Biochemist: The target is a GyrI-like small molecule binding domain-containing protein: MDEMNMHEGLDYKIKEGIPKISDMPMQQVVSIDVIGDPNTETSKLMKPLYTAAYGVRKIYKANGHVFKVDKLRGRWPQINMVKNKSDWIGTYALPLPNDVTNLPTSGQDIDNVKLEQWQYGKVAYILHVGSYANEGKTIEILLDYISSNGMKIIENSHEEIYLSDPTKTDRDKLKTIILYRICPK

The starting minibinder is: MEYDAILRVRRLGGKLKVEFYLRDPDSDNLELITAFDFDDLDDEDIDDLIDHFRSAFDAIFDNFEFEEIE

Computed backbone of the complex, before any changes:
């Protein structure tokens, strides 16, 4: 049985602080919109989002096809930077197998969850280790790398992928991929 | 306003119970913001789900605490 790969084109083991350009295929996801301050809103969205993703996994497993629910992705358009956090708009998503066509019905808990396709193509990404408060320096490295390669970011394509640290439990090992879709200057 | 974020989880034979709290750093008052559960999970799914929440919440919140309770 071939393992399904929900992060084709990304190297989750990329060395900290070393940016890379890659090609990523289109990715089927289950997603839910975040409206408002992520600090107050995120916890409310985890039940419906993960209920949908694990509902699909249960159906696949019942049909003899096992997949692991891959890492959570968050899209935070850069337009947010000129807004109060209470006005932020973002999206959380979990990758699903590309042959999923419907989400399982689970009543009211998934009304705001949607099945959609995320387009990627050419991307640039970097691994950040540490708190989000220190992301600015890591983002500068990535943006300089993109520019030095004759590329520019697609506006409002800021995406984060929240990795666990399989070798450490300490918070200073928190790992986040920062990703932008890119195109030629 | 800055808060400490606390995630408490409990395993109950094929279920994962989740509680999310905010704690006011000035008063030390703990407020339950949301509670939910997941059913029909095997141990591997429960482990993976806890890892998802810890990874995401550690990244999102400046002051995050995790506790698994019996």
């Amino acid at each position: 049985m071939d393992e399904m790969n929900m992060h084709e084109g990304l190297d989750y083991k990329i060395k900290e602080g070393i940016p890379k350009i890659s090609d990523m295929p289109m990715q089927q996801v289950v997603s839910i919109d975040v409206i408002g301050d992520p600090n107050t809103e995120t916890s409310k969205l985890m039940k419906p989002l993960y209920t949908a993703a694990y509902g699909v996994r249960k159906i696949y497993k019942a049909n003899g096809h096992v997949f692991k629910v891959d890492k959570l992705r968050g899209r935070w358009p850069q337009i947010n930077m000129v807004k109060n956090k209470s006005d932020w708009i973002g999206t959380y998503a979990l990758p699903l197998p590309n042959d999923v066509t419907n989400l399982p019905t689970s009543g009211q808990d998934i009304d705001n969850v949607k099945l959609e396709q995320w387009q990627y193509g050419k991307v640039a990404y970097i691994l950040h280790v540490g708190s989000y408060a220190n992301e600015g320096k890591t983002i500068e490295i990535l943006l300089d790398y993109i520019s030095s390669n004759g590329m520019k970011i697609i506006e409002n394509s800021h995406e984060e992928i929240y990795l666990s640290d399989p070798t450490k439990t300490d918070r200073d090992k928190l790992k986040t991929i920062i990703l932008y879709r890119i195109c030629p200057k | 306003m800055e808060y400490d974020a606390i995630l408490r989880v409990r395993r109950l034979g094929g279920k994962l119970k989740v509680e999310f709290y905010l704690r006011d750093p000035d008063s030390d008052n703990l407020e339950l913001i949301t509670a939910f559960d997941f059913d029909d999970l095997d141990d591997e799914d429960i482990d993976d789900l806890i890892d998802h929440f810890r990874s995401a919440f550690d990244a999102i919140f400046d002051n995050f605490e995790f506790e698994e309770i019996e």

Structural biologist: All the structures and binding effects here are predictions, not experimental findings.

Biochemist: Round one is His52Tyr + Phe61Ser. On the binder's helix, His52 hydrogen-bonds to target Tyr50 and the Val69 and Asp70 backbone, while its loop residue Phe61 touches target Asn39. Should I worry about binding?

Structural biologist: Yes, it is predicted to worsen greatly, so the starting design remains our reference. No reliable bound arrangement emerges, leaving the cause unclear.

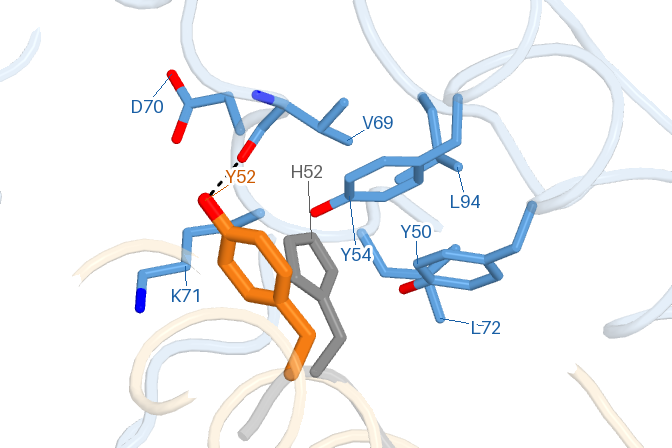
His52Tyr near target Tyr50, Val69 and Asp70, with the old side chain gray, the new one orange and target residues blue. Only one of the repeated predictions is pictured each time, with dashes for its possible hydrogen bonds; some don't hold up in repeat predictions, and the text doesn't count them.

Biochemist: In the same helix, Asp48 pairs with target Lys68, and Ser55 hydrogen-bonds to target Ser164's backbone. Does Asp48Ser + His52Asn + Ser55Thr tighten or loosen the complex?

Structural biologist: It tightens the modelled complex and becomes the reference. Asn52 keeps histidine's hydrogen bonds, Ser48 hydrogen-bonds to target Tyr54, and Thr55 rests against target Leu163 and Ser164. Compact polar groups may seat the helix better, though no single swap can be credited.

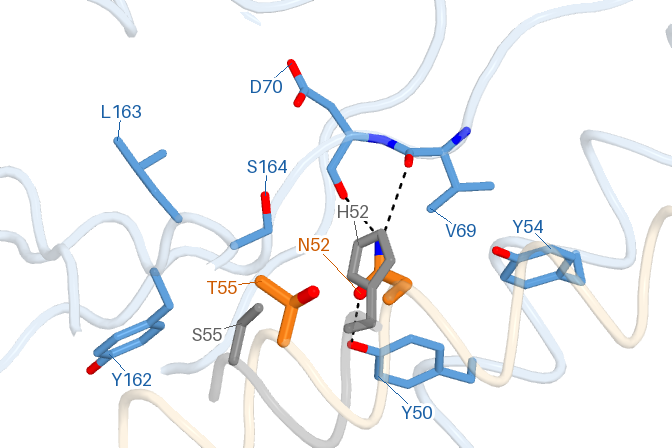
His52Asn and Ser55Thr with target Tyr50, Val69, Asp70, Leu163 and Ser164.

Biochemist: Helix residue Phe57 lies against target Ser43 and Met46. Does Phe57Ile compromise binding relative to the reference?

Structural biologist: Yes, severely, in the prediction. Isoleucine finds no lasting contact, probably because its shorter, branched side chain lacks the ring's reach.

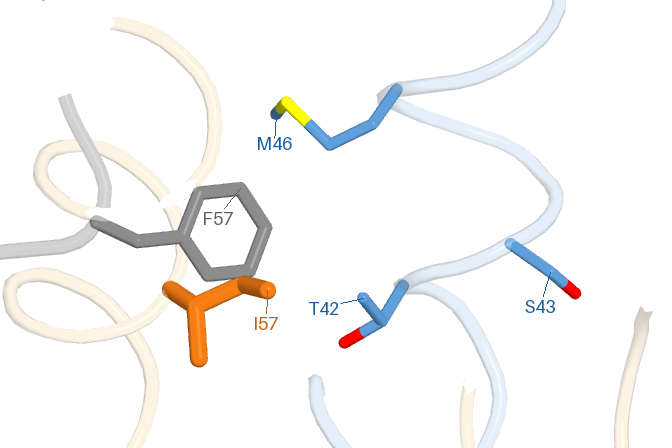
Phe57Ile with target Thr42, Ser43 and Met46.

Biochemist: Binder Asn52 bonds to target Tyr50, Val69 and Asp70, and Ile60, at the helix's end, touches target Tyr162. What is your verdict on Asn52Arg + Ile60Thr?

Structural biologist: A large predicted hindrance, with no dependable placement of the binder. Arginine may be too long, or threonine too polar, but the effects can't be separated.

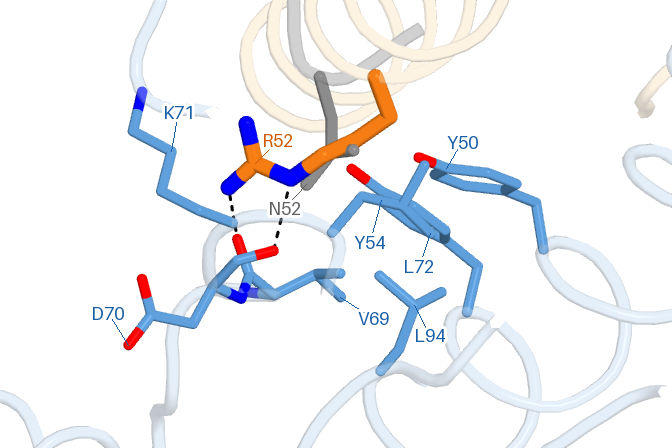
Asn52Arg with target Tyr50, Val69, Asp70 and Lys71.

Biochemist: Should Asp37Leu + Phe53Tyr + Ile60Val concern me? Besides Ile60, it changes strand residue Asp37, which has a backbone hydrogen bond with target Lys47, and helix residue Phe53, which contacts target Met46 and Tyr50.

Structural biologist: Yes, expected binding is far worse. The binder's position is again too uncertain for contacts to explain why.

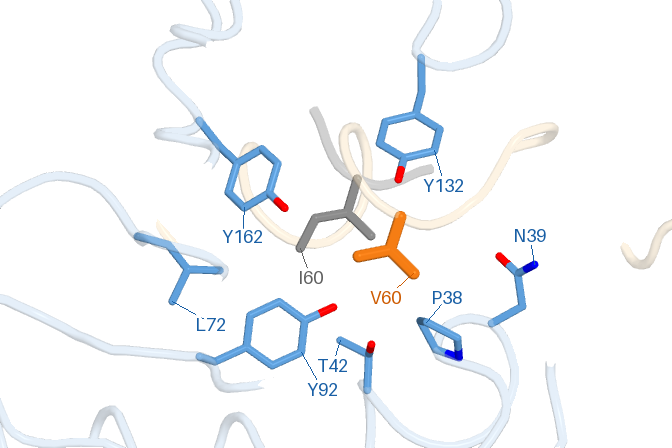
Ile60Val with target Tyr92, Tyr132 and Tyr162.

Biochemist: Binder loop residue Asp42 forms a salt bridge with target Lys61, and helix residue Ala59 touches target Tyr162. Is the complex tighter or looser with Asp42Glu + Ala59Met?

Structural biologist: Much looser, as modelled. Glu42 keeps the bridge and Met59 adds contact with target Tyr132, but binder Asp37 loses its bond to target Lys47. Methionine's bulk may nudge the binder out of place, though glutamate could contribute.

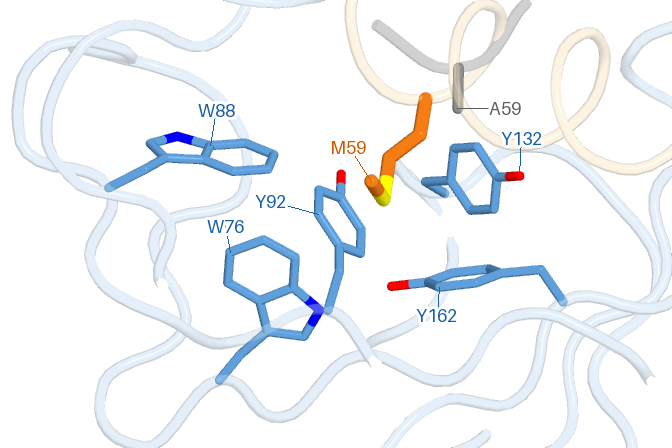
Ala59Met near target Tyr132 and Tyr162, with the old binder overlaid on the new pose.

Biochemist: Back to Phe53, on target Met46 and Tyr50, and Ile60, on target Tyr162. Does Phe53Leu + Ile60Leu compromise binding?

Structural biologist: No, it's a predicted improvement and the new reference. Both leucines keep those partners, Leu60 also reaches target Tyr92, and binder Leu49 regains contact with target Tyr50. Together they may fit this aromatic, hydrophobic surface more closely.

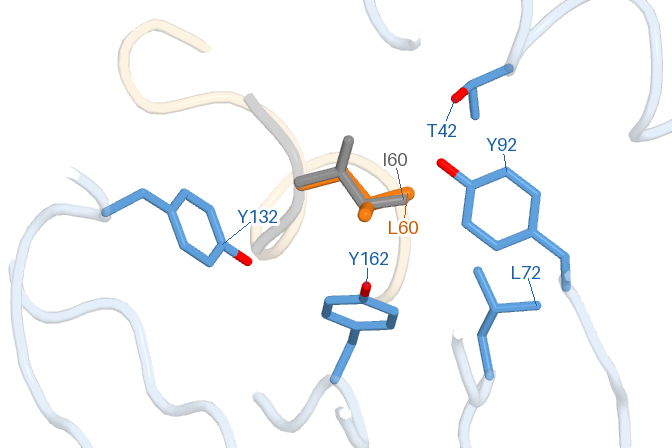
Ile60Leu with target Leu72, Tyr92 and Tyr162.

Biochemist: Asp24 sits in a binder loop with no stable target contact. Is Asp24Ile a help, a hindrance or neither?

Structural biologist: A help, by prediction, so it joins the reference. Ile24 has no stable partner on the target either, so contacts don't explain the gain.

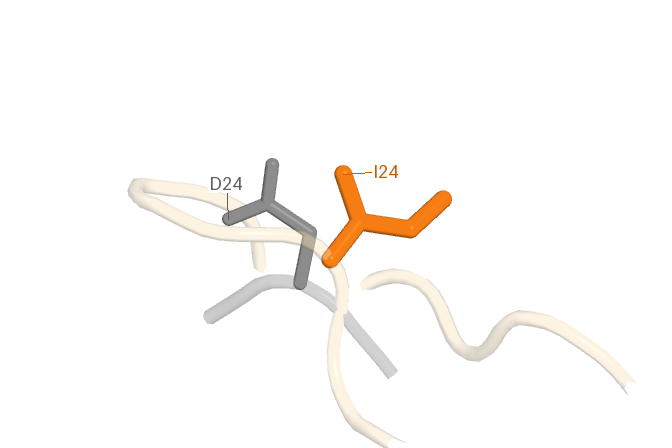
Asp24Ile, with no target residue close enough to draw.

Biochemist: Binder strand residues Phe20 and Thr34 touch target Ser43. Ala59 meets target Tyr162 and has a backbone hydrogen bond with target Tyr132. Should I worry about Phe20Ser + Thr34Ser + Ala59Leu?

Structural biologist: Yes, computed binding falls sharply. The binder shifts, Ser20 loses contact and Ser34 only grazes the target, although Leu59 reaches target Tyr92, Tyr132 and Tyr162. Lost strand packing, added helix bulk or both could be responsible.

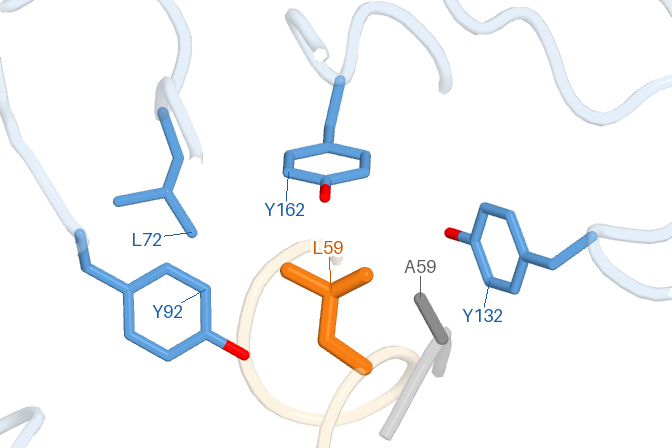
Ala59Leu near target Tyr92, Tyr132 and Tyr162, with the old binder overlaid on the new pose.

Biochemist: Does Asp42Gly, at the loop position paired with target Lys61, tighten or loosen the complex?

Structural biologist: It loosens the modelled complex. Glycine can't form the salt bridge and may make the loop floppier. New contacts between the binder's N-terminus and target Pro38 and Asn39 apparently don't compensate.

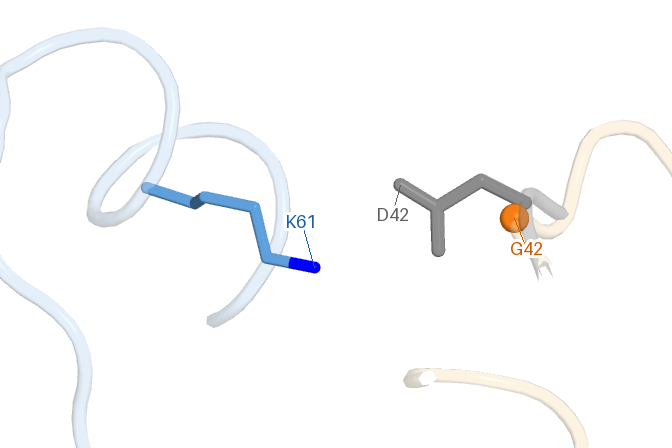
Asp42Gly with target Lys61.

Biochemist: Asn52 still hydrogen-bonds to target Tyr50 and the Val69 and Asp70 backbone. Does Asn52Tyr alone compromise binding?

Structural biologist: Yes, the predicted loss is large. Tyrosine lies against all three and target Lys71, but keeps only the bond to Val69. This site seems to value hydrogen-bond geometry over added surface.

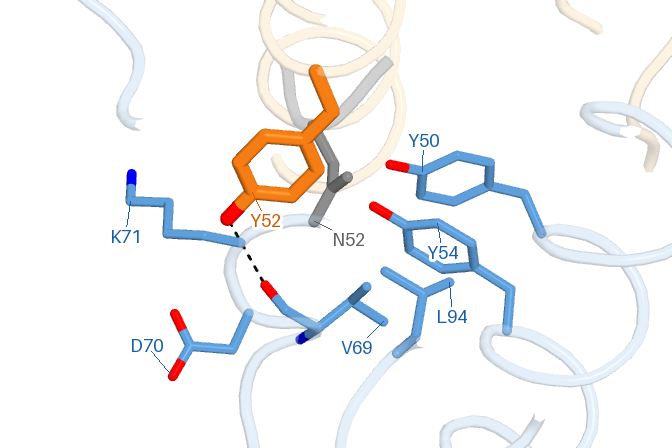
Asn52Tyr with target Tyr50, Val69, Asp70 and Lys71.

Biochemist: How do you judge Asp37Gln + Phe57Leu + Phe64Trp? Asp37 bonds to target Lys47, Phe57 covers target Thr42, Ser43 and Met46, and Phe64, on the binder's fourth strand, has no regular target partner.

Structural biologist: A major hindrance in the model. Gln37 and Trp64 only brush target Lys47 and Arg171, respectively, and Leu57 retains just Thr42. That fits a need for the ring at 57, without isolating it.

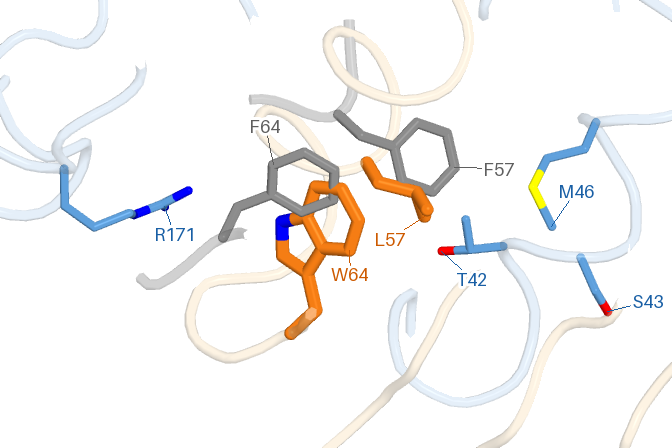
Phe57Leu and Phe64Trp with target Thr42, Ser43, Met46 and Arg171.

Biochemist: Asp42 pairs with target Lys61, while strand residue Glu65 has no lasting target contact. Is Asp42Ser + Glu65Pro cause for concern?

Structural biologist: Yes, binding is expected to be much weaker. Neither new residue engages the target. The salt bridge disappears, and proline, lacking a backbone NH, may also disturb the strand.

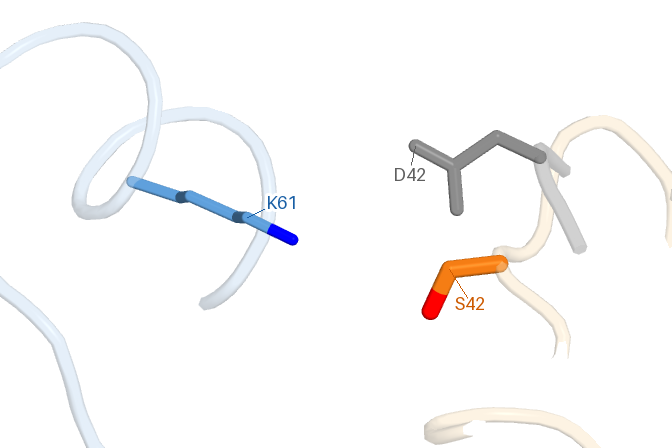
Asp42Ser with target Lys61.

Biochemist: Binder Phe64 has no steady hold on the target. Does Phe64Glu tighten or loosen things?

Structural biologist: It greatly loosens the computed complex, despite a new salt bridge to target Arg171. Binder Ile33 and Leu53 lose contact with target Thr40 and Met46, respectively. Perhaps the phenylalanine supports the binder's own fold.

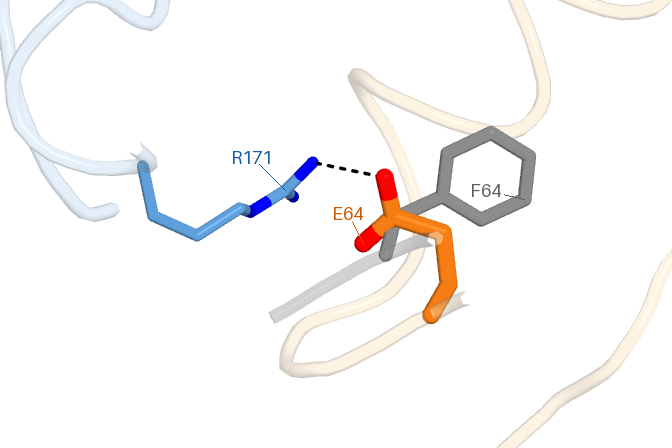
Phe64Glu with target Arg171.

Biochemist: Binder Phe20 rests on target Ser43, and Phe61 on target Asn39. Does Phe20Thr + Phe61Tyr compromise binding?

Structural biologist: Yes, heavily, according to the prediction. Both keep their partners and add hydrogen bonds to them, while binder Ile33 leaves target Thr40. Those bonds may not repay the cost of stripping water from polar groups.

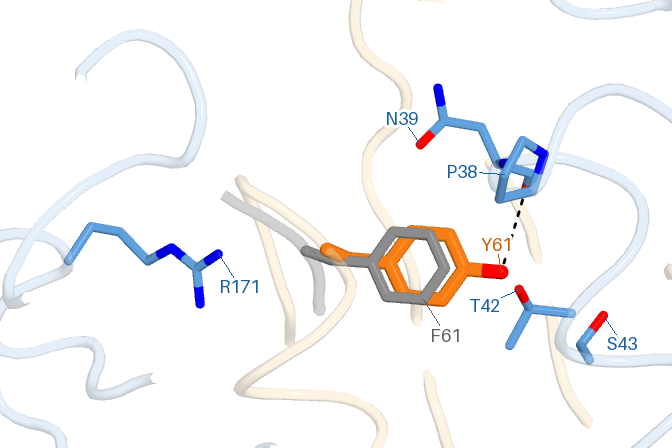
Phe61Tyr with target Pro38, Asn39 and Thr42.

Biochemist: Strand residue Phe36 lies against target Lys47, and Glu65 remains without a target partner. What is your verdict on Phe36Asn + Glu65Ala?

Structural biologist: A predicted hindrance. Asn36 still meets Lys47, but binder Phe38 loses target Tyr50. An amide probably covers lysine's hydrocarbon stem less well than a ring does, though Glu65Ala may matter too.

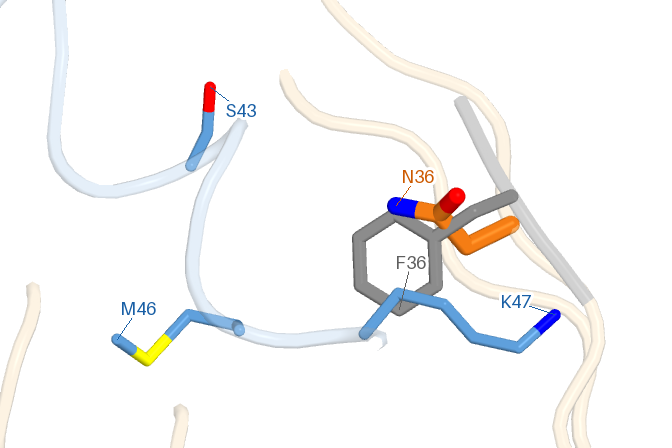
Phe36Asn with target Ser43, Met46 and Lys47.

Biochemist: Should I worry about Leu53Phe + Thr55Leu + Glu65Gln? Leu53 touches target Met46 and Tyr50, Thr55 touches target Leu163 and Ser164, and Glu65 has no target partner.

Structural biologist: Yes, predicted binding is far poorer. Phe53 keeps both partners, Leu55 keeps only Ser164, and Gln65 gains none. The larger helix residues may fit less well, but the blame can't be divided.

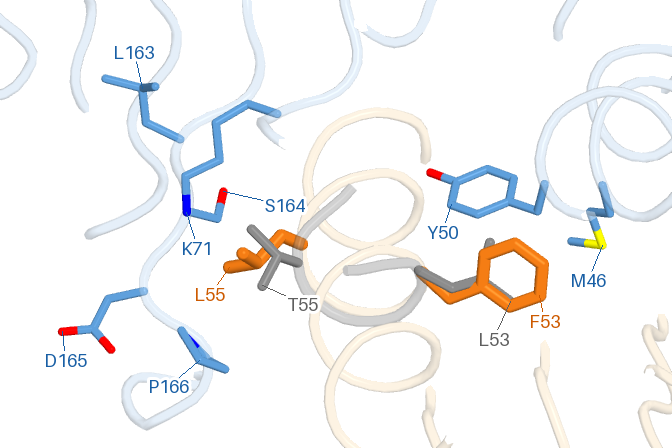
Thr55Leu and Leu53Phe with target Met46, Tyr50, Leu163 and Ser164.

Biochemist: Which design comes out best overall?

Structural biologist: The one carrying Asp24Ile + Asp48Ser + His52Asn + Phe53Leu + Ser55Thr + Ile60Leu. Its interface is confidently modelled, and it is predicted to bind far better than the start: MEYDAILRVRRLGGKLKVEFYLRIPDSDNLELITAFDFDDLDDEDIDSLIDNLRTAFDALFDNFEFEEIE

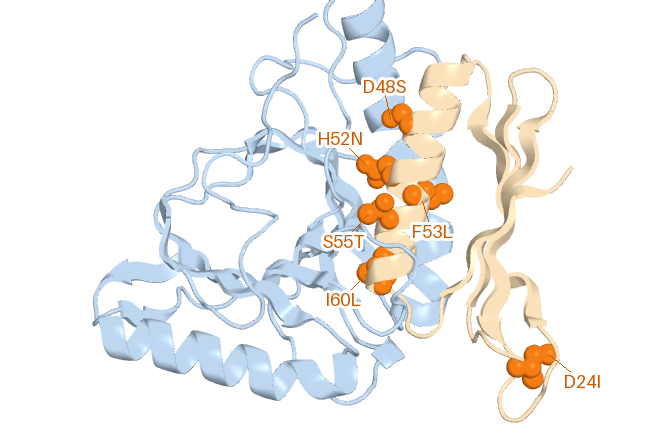
The final complex, with the target pale blue, the binder pale orange and side chains that differ from the start as orange spheres.

Biochemist: So what does this target want from a binder?

Structural biologist: The predictions favor a helix with compact polar residues: Ser48 at target Tyr54, Asn52 at target Tyr50 and the nearby loop backbone, and Thr55 at target Leu163 and Ser164. Its hydrophobic contacts come from Leu53 and Phe57 around target Met46, and a small Ala59 with Leu60 at target Tyr162. Outside the helix, they favor keeping binder phenylalanines 20, 36, 61 and 64, and an acidic Asp42 facing target Lys61. Ile24 helps for reasons unknown.

Single swaps argue against tyrosine at binder position 52, isoleucine at 57, glycine at 42 and glutamate at 64. The other interface preferences, including avoiding bulk at 59, rest on combined swaps and are less certain. Above all, the predictions discourage giving up a well-fitted side chain merely to add a hydrogen bond or salt bridge.